The target is a Hint domain-containing protein from Alphaproteobacteria.

Target sequence: MPTHRYFVYTADALSFSGGSVRLSSDVDPDADRRVVSISDNDNTLDGDFTRDERGADNNQRGTVYESDGSTLARVDGDYIYNDRIYAENQIVLTGDDGSQITLYALESGGEFIGYLPTTPLSRNVNYSYETHNVINDDELTGYNRYKYWQYVGEDETDAGSYSDIEGATVVCFTPNAQVTTPEGLRRIRKLNIGDQVLTRDRGYQTVRWIYRRRLSRFDLQKNPHLAPIVFERDALGPGCPKRRFKVSPQHRILIETHMSHLLFASHAILAPAKGLANGDTVYQDQSCAPITYVHLMFDQHEVIETDGLYSESYHPGEWVLTASQTHVRQELFQIFPELETSLSAYGPTCYPSVSVQEARLLIA

Starting minibinder sequence: MSLSLKERLFRAAYDLDELEAVIQQELRKQGVPFTEQEVDEIIDEMKDIVDKASRRGTMTDDEMAEALERLLDEAIERRRRS

Here is the predicted structure of the unmutated complex.
């Protein structure tokens, strides 16, 4: 039975006020999060079945740890160990920066465990929110589904999926993109840790970390929002890109136009690829063809040229990898131990960034 | 008896490392070495075929596989003529 491990925010990590939520100003990564281990026989994070606070999916079992991932945590005075666990609510957050994040409010036996995010919240961003009850969609049929539906009413949403939660990574290249090395152009798929890559502002910099994740046809069919953004040749001007280029939707492209200065008071900004889509030369690929996404990380946030486009390297946010990829997180913390104690220790982004909605102003 | 070149190319079409491995194996078998850059160019052309097949939805899996095989065969033949 597959096991999924997540960081969750405790109640104290989030500050709800006036119809909005934000990370608390004093959030402590060790004290204000827990690790939840969920064992489940399917890809669906189900809700509570019949208001009995037990959940309907007997195969969806959780254990709650302290932030170290190994010491059992007390939840309202009790340990939760291989107990039924469920998503009581889905909370859809919309940031004032245009970001959209989903939280799942996890419970066991009516006890609140924490908020499981699809993407970590950013500091200094206020989120408006909308709360929905999560139904137990995968285990309900016929009469029982009608009874459950009557209980939760019109605010129901489908159960979450572990693939959605784990696939909400922020910045990825695709493997065929070319970077400049001292030996010439090289495909990203052929890079290794220790290789040098030419950056826009700091010459050759050494690749400190690479992570690869494959999305199958099934993954993309279930999660069409993760599909890559395609830039056809010359989509952003002559030689930009020099050939068809694909990135994840949240991957930020450096834009240096007169318009960026007029709109954002900066001659150069980082714009999410999704915001640059025009439905013609820049579009989201709906084919569901399998794809591999690649993170590249340096000593600090960099802009690199790929096929004539300048775009960002990986910048770990406040939460480094909220997915169950424990060895990946540990690998990252071995390279950058300061992130384990201070998530901001990596430093700022190298250019100002804009939201998806703000990026759309550039293509009007 | 092993899988045909067409079948090996089709299975690898969505994993560029596997696709390169199939191409390199065939080039060694045919005795026609290409540089790494020349192989990457073949991969780029194959990727264009896969992208077109995916977008149009009218090319069958077999038709795509045949197009990939033909591309590699033609590249080998061109090298042998020069």
């Amino acid at each position: 039975m597959p096991t999924h491990r997540y960081f969750v925010y405790t109640a104290d990590a989030l500050s709800f006020s006036g119809g909005s939520v934000r990370l608390s100003s004093d959030v402590d990564p060790d004290a204000d999060r827990r690790v939840v281990s969920i064992s489940d026989n399917d890809n669906t994070l189900d809700g509570d079945f019949t208001r009995d606070e037990r959940g309907a999916d007997n195969n969806q079992r959780g254990t709650v740890y302290e932030s170290d991932g190994s010491t059992l945590a007390r939840v309202d005075g009790d340990y939760i160990y291989n107990d039924r666990i469920y998503a009581e609510n889905q909370i859809v957050l919309t940031g004032d920066d245009g970001s959209q994040i989903t939280l799942y409010a996890l419970e066991s036996g009516g006890e609140f465990i924490g908020y499981l995010p699809t993407t970590p919240l950013s500091r200094n961003v206020n989120y408006s929110y909308e709360t929905h009850n999560v139904i137990n969609d995968d285990e309900l049929t016929g009469y029982n589904r009608y009874k459950y539906w009557q209980y939760v009413g019109e605010d129901e949403t489908d159960a979450g999926s572990y693939s959605d939660i784990e696939g909400a990574t922020v910045v990825c290249f695709t493997p065929n993109a070319q970077v400049t090395t001292p030996e010439g152009l090289r495909r990203i798929r052929k890079l290794n840790i220790g290789d040098q890559v030419l950056t826009r502002d700091r010459g050759y910099q050494t690749v400190r970390w690479i992570y690869r994740r494959r999305l199958s046809r099934f993954d993309l069919q279930k999660n069409p929002h993760l599909a890559p953004i395609v830039f056809e040749r010359d989509a952003l001007g002559p030689g930009c890109p020099k050939r068809r280029f694909k990135v994840s939707p949240q991957h930020r492209i450096l834009i240096e136009t007169h318009m960026s200065h007029l709109l954002f008071a900066s001659h150069a900004i980082l714009a999410p690829a999704k915001g640059l889509a025009n439905g013609d030369t820049v579009y989201q690929d709906q084919s569901c063809a399998p794809i591999t996404y690649v993170h590249l990380m340096f000593d600090q946030h960099e802009v690199i040229e790929t096929d004539g486009l300048y775009s960002e390297s990986y910048h770990p946010g406040e939460w480094v990898l909220t997915a169950s990829q424990t060895h990946v997180r540990q690998e990252l913390f071995q390279i950058f131990p300061e992130l384990e104690t201070s998530l901001s220790a990596y430093g700022p982004t190298c250019y100002p960034s804009v939201s998806v909605q703000e990026a759309r102003l550039l293509i009007a | 008896m092993s899988l045909s070149l067409k079948e090996r190319l089709f299975r690898a079409a969505y994993d560029l490392d596997e696709l390169e491995a199939v191409i390199q194996q065939e080039l060694r078998k045919q005795g026609v070495p290409f540089t790494e850059q020349e192989v990457d160019e073949i991969i780029d052309e194959m990727k264009d075929i896969v992208d077109k097949a995916s977008r149009r939805g009218t090319m069958t899996d077999d038709e795509m596989a045949e197009a990939l095989e033909r591309l590699l065969d033609e590249a080998i033949e061109r090298r042998r003529r020069s």

All structures here are computer models, and every effect on binding is predicted from them rather than measured.

The first trial applies L16F+D40N to the starting binder, our initial reference, and the variant ranks lower. In the reference, L16 in helix 2 rests against the target's N176 and R189, while D40 in helix 3 lies along target R187 and forms salt bridges with R189 and K190. The replacements add aromatic bulk and remove a negative charge beside basic residues. Either could matter, but the variant has no reliably modelled placement to inspect. Both are dropped.

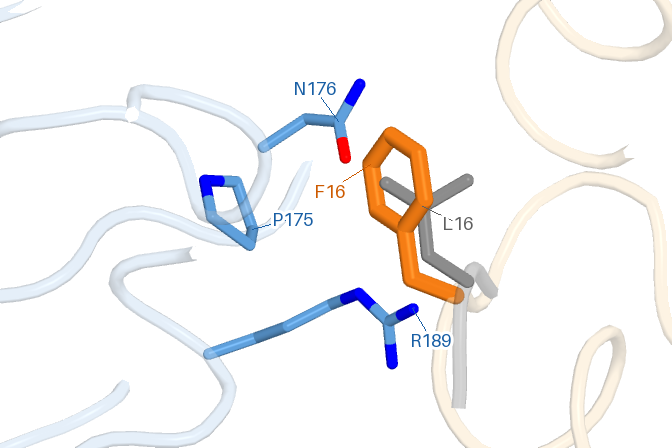
L16F near target P175, N176 and R189, with the old side chain in gray, the new one in orange and target residues in blue. Only one of the repeated predictions is pictured each time, with dashes for its possible hydrogen bonds; the discussion ignores those that don't recur across predictions.

With D15E+L16I, predicted binding is greatly reduced. The binder's D15, in the loop before helix 2, forms a salt bridge with target R214. Glutamate keeps the charge but holds it farther out, and isoleucine branches closer to the backbone than leucine, which could alter the fit against target N176 and R189. The model cannot settle on a bound arrangement, so these remain possibilities, and the reference stays.

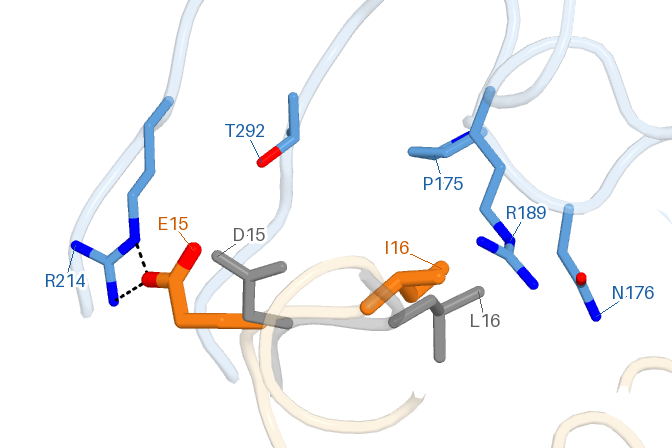
D15E and L16I with nearby target residues, including N176, R189 and R214.

The next trial, L16H+E18A+K47E, ranks higher. The binder's H16 lies against target N176 and R189 much as leucine did, and position 18 makes no lasting contact before or after. The clearest difference is in helix 3, where K47 touched target N176 and held its positive charge close to target K246. E47 instead hydrogen-bonds to N176 and forms a salt bridge with K246. An unfavorable approach between binder R55 and target R244 also disappears. Turning repulsion into attraction is a plausible explanation, although no single replacement can be credited. All three enter the reference.

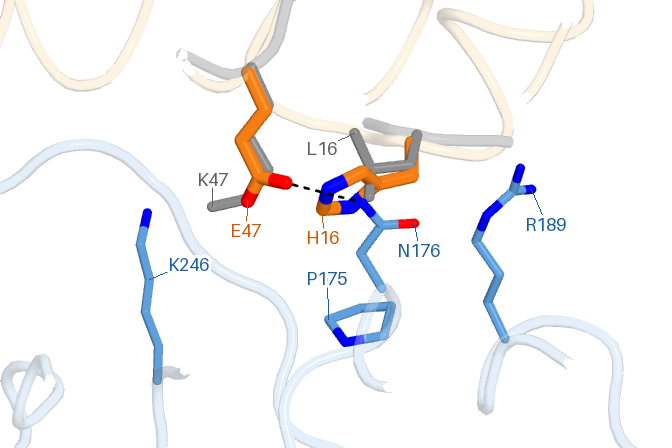
L16H and K47E beside target P175, N176, R189 and K246.

S54N is predicted to improve binding. Farther along helix 3, the binder's serine only grazes target S287 and A289, whereas the longer asparagine sits against S287. The neighboring binder residue, R55, also gains a hydrogen bond to the backbone of target D280. The neutral amide seems to fill a small gap and may steady this end of the helix. N54 is carried forward.

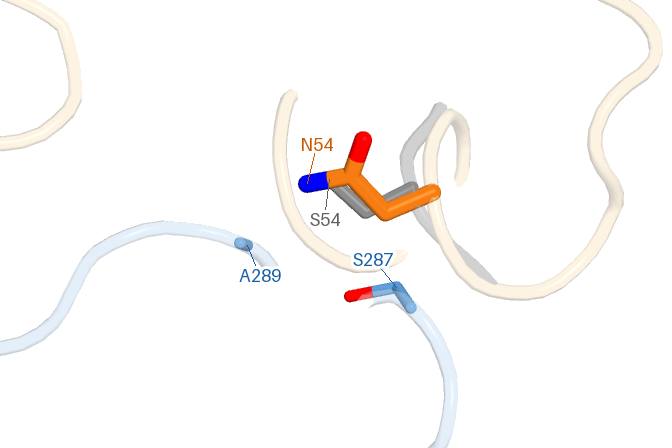
S54N next to target S287 and A289.

D15Q+I43Q ranks far lower. Glutamine at binder position 15 cannot make the salt bridge that aspartate makes with target R214. I43, in helix 3, has only slight contact with target N176 and R189, but a polar side chain there could disturb the binder's own packing. With no dependable model of the complex, we cannot separate these effects. Neither replacement is kept.

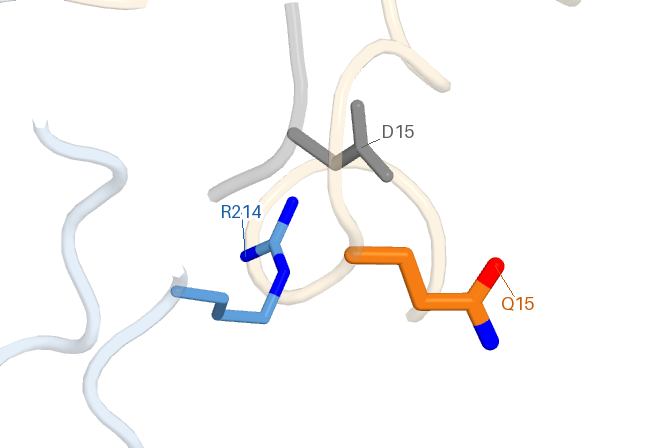
D15Q beside target R214, with the variant laid onto the reference's pose.

Y14F+D40E+D44Y is predicted to impair binding severely. In the binder's loop, F14 still rests on target A289 and P290, but the backbone hydrogen bond from this position to target R214 is gone. E40 keeps a salt bridge with target R189 and trades K190 for R187. Position 44 in helix 3 changes most: aspartate hydrogen-bonded to target N176 and paired with R187 and R243, while tyrosine merely leans on R243. Binder E41 picks up a salt bridge with R243, but H16 loses touch with target P175 and E36 fits less closely against target K190. Removing a well-connected acid from this basic patch is a likely cost, though it is not tested alone. The reference stands.

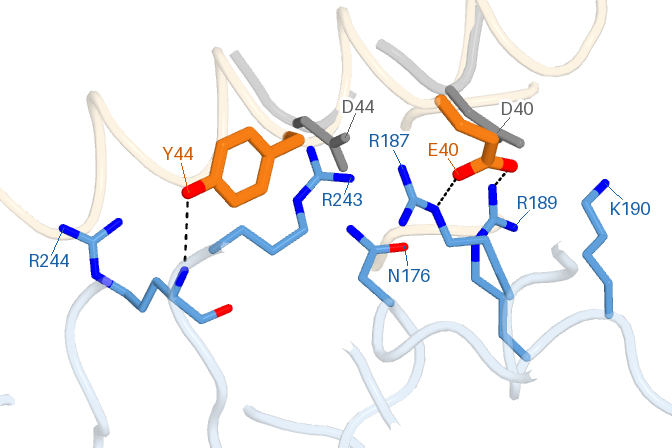
D40E and D44Y among target N176, R187, R189, K190, R243 and R244.

For D40N alone, predicted binding is essentially unchanged. The binder's asparagine still lies along target R187 and hydrogen-bonds to R189. The aspartate's salt bridges are lost, as is the pairing of binder E36 with target K190. Exposed salt bridges often contribute little because water competes for both partners, which may explain why an amide serves about as well. The reference keeps D40.

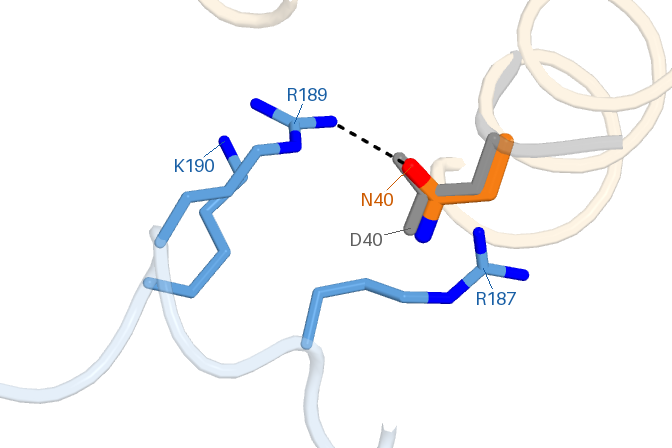
D40N facing target R187, R189 and K190.

Predicted binding falls sharply with D15T+N54D. Threonine removes the binder's charge opposite target R214, and aspartate introduces one where N54 meets target S287. The variant's position on the target is uncertain, so this trial cannot apportion the loss. Both replacements are discarded.

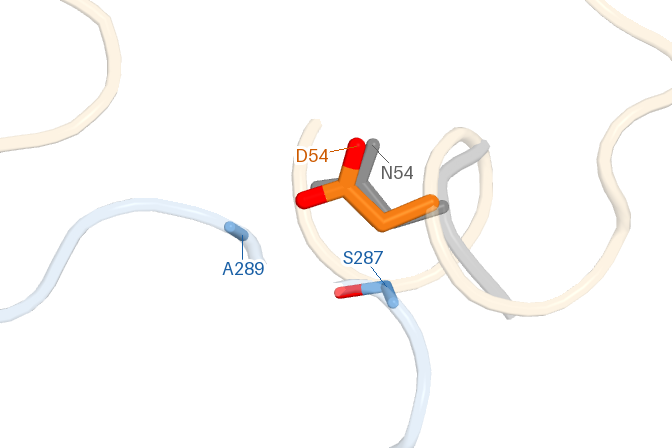
N54D near target S287 and A289, with the variant superimposed on the reference's pose.

D17E ranks lower. In helix 2, the binder's D17 forms a salt bridge with target R189, but glutamate only brushes that arginine. The charge is the same, so the extra methylene probably carries the carboxylate out of position. Even a conservative replacement can break a geometrically precise pairing, and D17 stays.

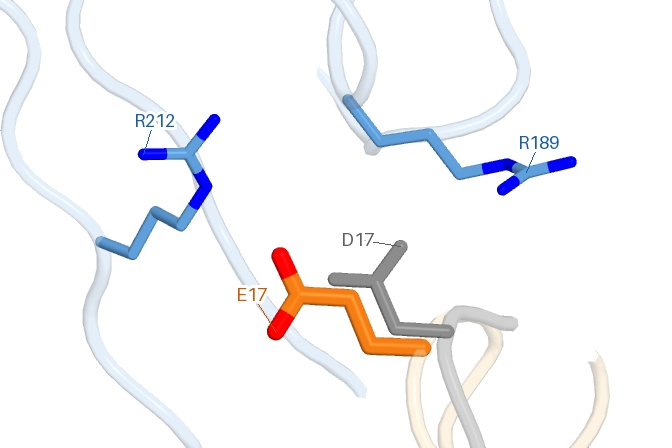
D17E with target R189 and R212.

S2E leaves predicted binding about the same. This position lies in the loop at the binder's N terminus, and neither side chain makes steady contact with the target. A negative charge away from the interface appears to offer little, and it is not adopted.

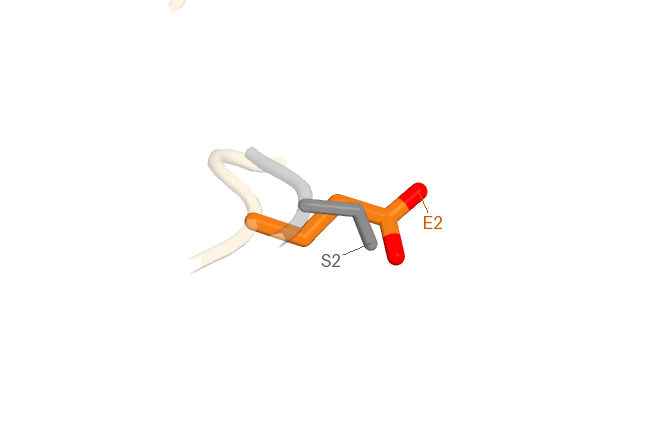
S2E, with no target residue close enough to be drawn.

With H16S, predicted binding is reduced. The binder's histidine ring covers target P175, N176 and R189. Serine still touches R189 and makes a hydrogen bond to N176, but it no longer reaches P175, and binder D44 loses its own hydrogen bond to N176. Covering this surface seems to be worth more than a small polar contact. The reference retains H16.

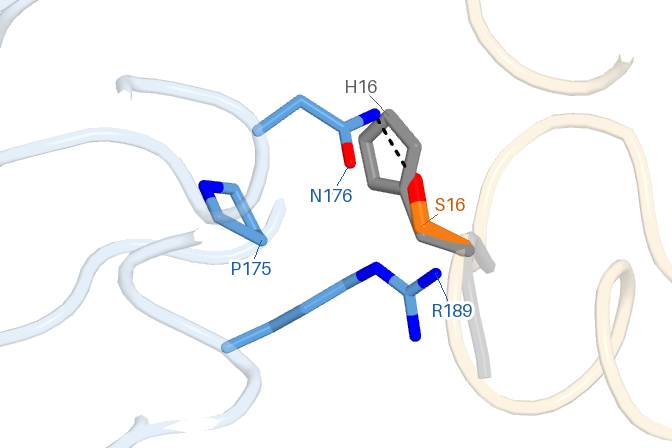
H16S against target P175, N176 and R189.

N54D on its own ranks far lower. Aspartate is nearly the same size as the binder's asparagine, yet the model no longer finds a convincing docked arrangement. The likely problem is charge: pressing a carboxylate against target S287 would strip away water without supplying a positive partner. This replacement could by itself account for the D15T+N54D result, leaving the effect of D15T unknown. N54 remains.

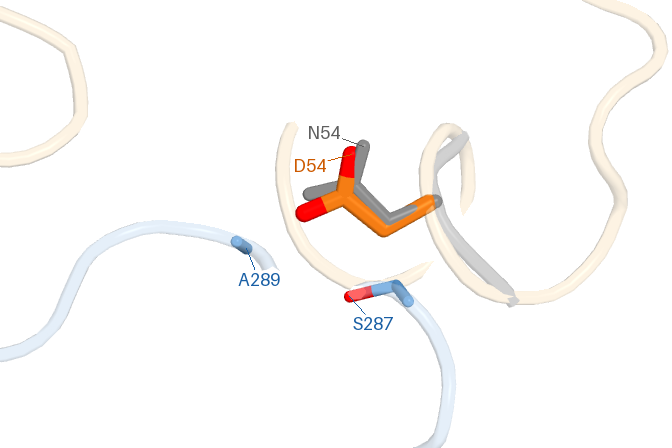
N54D beside target S287 and A289, shown with the variant placed on the reference's pose.

A18E+E47K+N54S is predicted to impair binding greatly. These reversions leave H16 as the only difference from the starting binder. They remove the acid that pairs with target K246 and shorten the side chain that reaches target S287, and no trustworthy complex emerges. Histidine alone therefore seems insufficient to explain the earlier gains, although the three reversions cannot be weighed separately. The reference is unchanged.

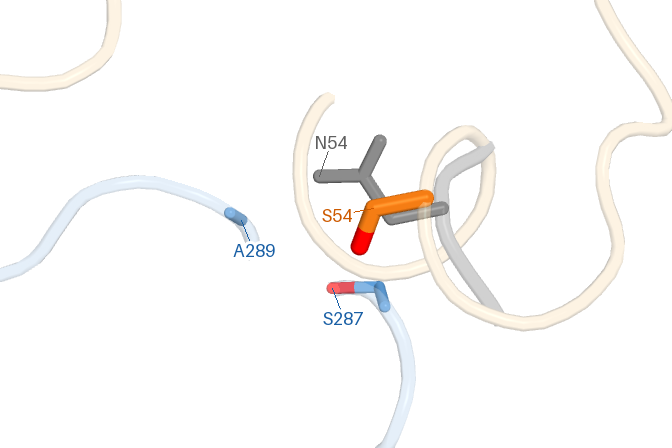
N54S near target S287 and A289, with the variant overlaid on the reference's pose.

Y14E also ranks far lower. The binder's tyrosine lies on target A289 and P290, and its backbone hydrogen-bonds to target R214. Glutamate exchanges a broad ring for a flexible, charged side chain beside a nonpolar patch. That mismatch is a reasonable explanation, though the variant's placement is too uncertain to confirm it. Y14 is kept.

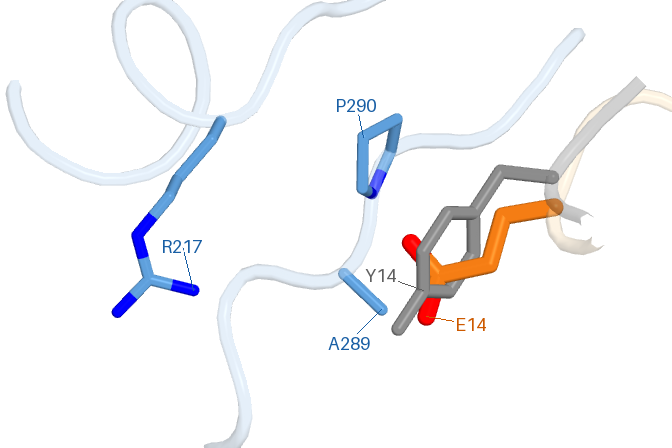
Y14E with target R217, A289 and P290.

With H16F+D40N, predicted binding is improved, and both replacements join the reference. The binder's F16 covers target P175, N176 and R189, as histidine did. N40 again lies along target R187 and hydrogen-bonds to R189, while binder E36 lets go of target K190. Since D40N alone made little difference on the same reference, phenylalanine probably supplies the gain, perhaps because its larger, nonpolar ring suits the proline and the arginine's hydrocarbon stem. These same residues, F16 and N40, ranked lower in the first trial, before A18, E47 and N54 were present. A replacement's value can depend on the rest of the binder.

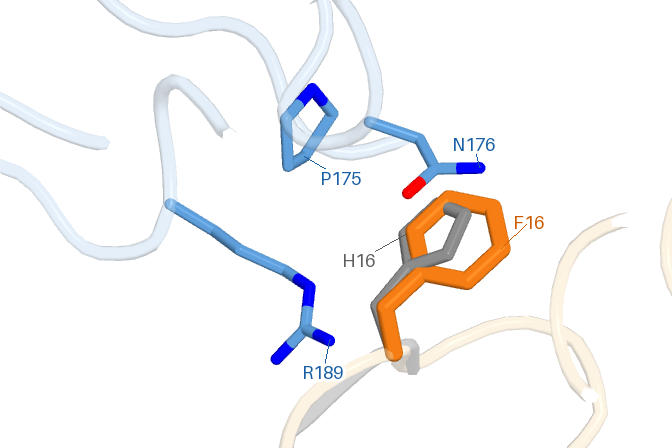
H16F beside target P175, N176 and R189.

The best design overall carries L16F+E18A+D40N+K47E+S54N. It ranks far higher than the start, and its interface is modelled with confidence.

Final binder sequence: MSLSLKERLFRAAYDFDALEAVIQQELRKQGVPFTEQEVNEIIDEMEDIVDKANRRGTMTDDEMAEALERLLDEAIERRRRS

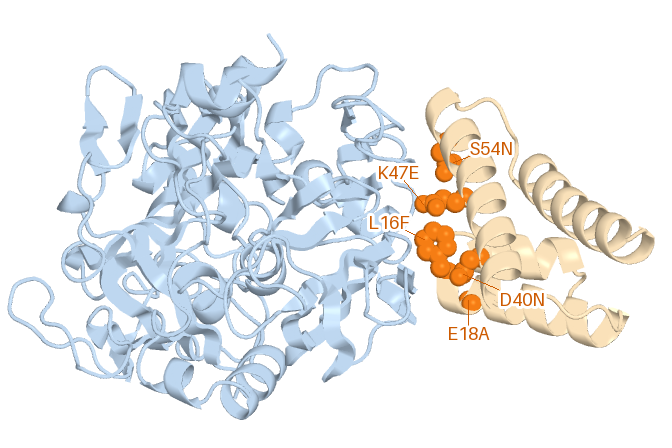
The whole final complex, with the target in pale blue, the binder in pale orange and side chains that differ from the start as orange spheres.

For this target, the predictions favor a binder that meets its basic surface with well-placed acids. Binder D17 and E20 engage target R189, with E20 also reaching K190, and position 17 prefers the shorter aspartate. Along helix 3, D44 pairs with target R187 and R243, E47 with K246, D48 with R244, and D51 with R244 and K246. Binder R55 supplies the opposite charge for target E232 and rests on Y283. Of these, E20, D48, D51 and R55 are never varied, so their roles rest on modelled contacts alone.

The predictions also favor aromatic rings at binder position 14, over target A289 and P290, and at position 16, over target P175, N176 and R189, where phenylalanine does best once the other replacements are in place. Position 54 prefers a neutral asparagine against target S287, while position 40 accepts aspartate or asparagine. The clearest things to avoid are glutamate at 14 or 17, serine at 16 and aspartate at 54. Lysine at 47, tyrosine at 44 and replacements of D15 also look unfavorable, though that evidence comes only from combined changes.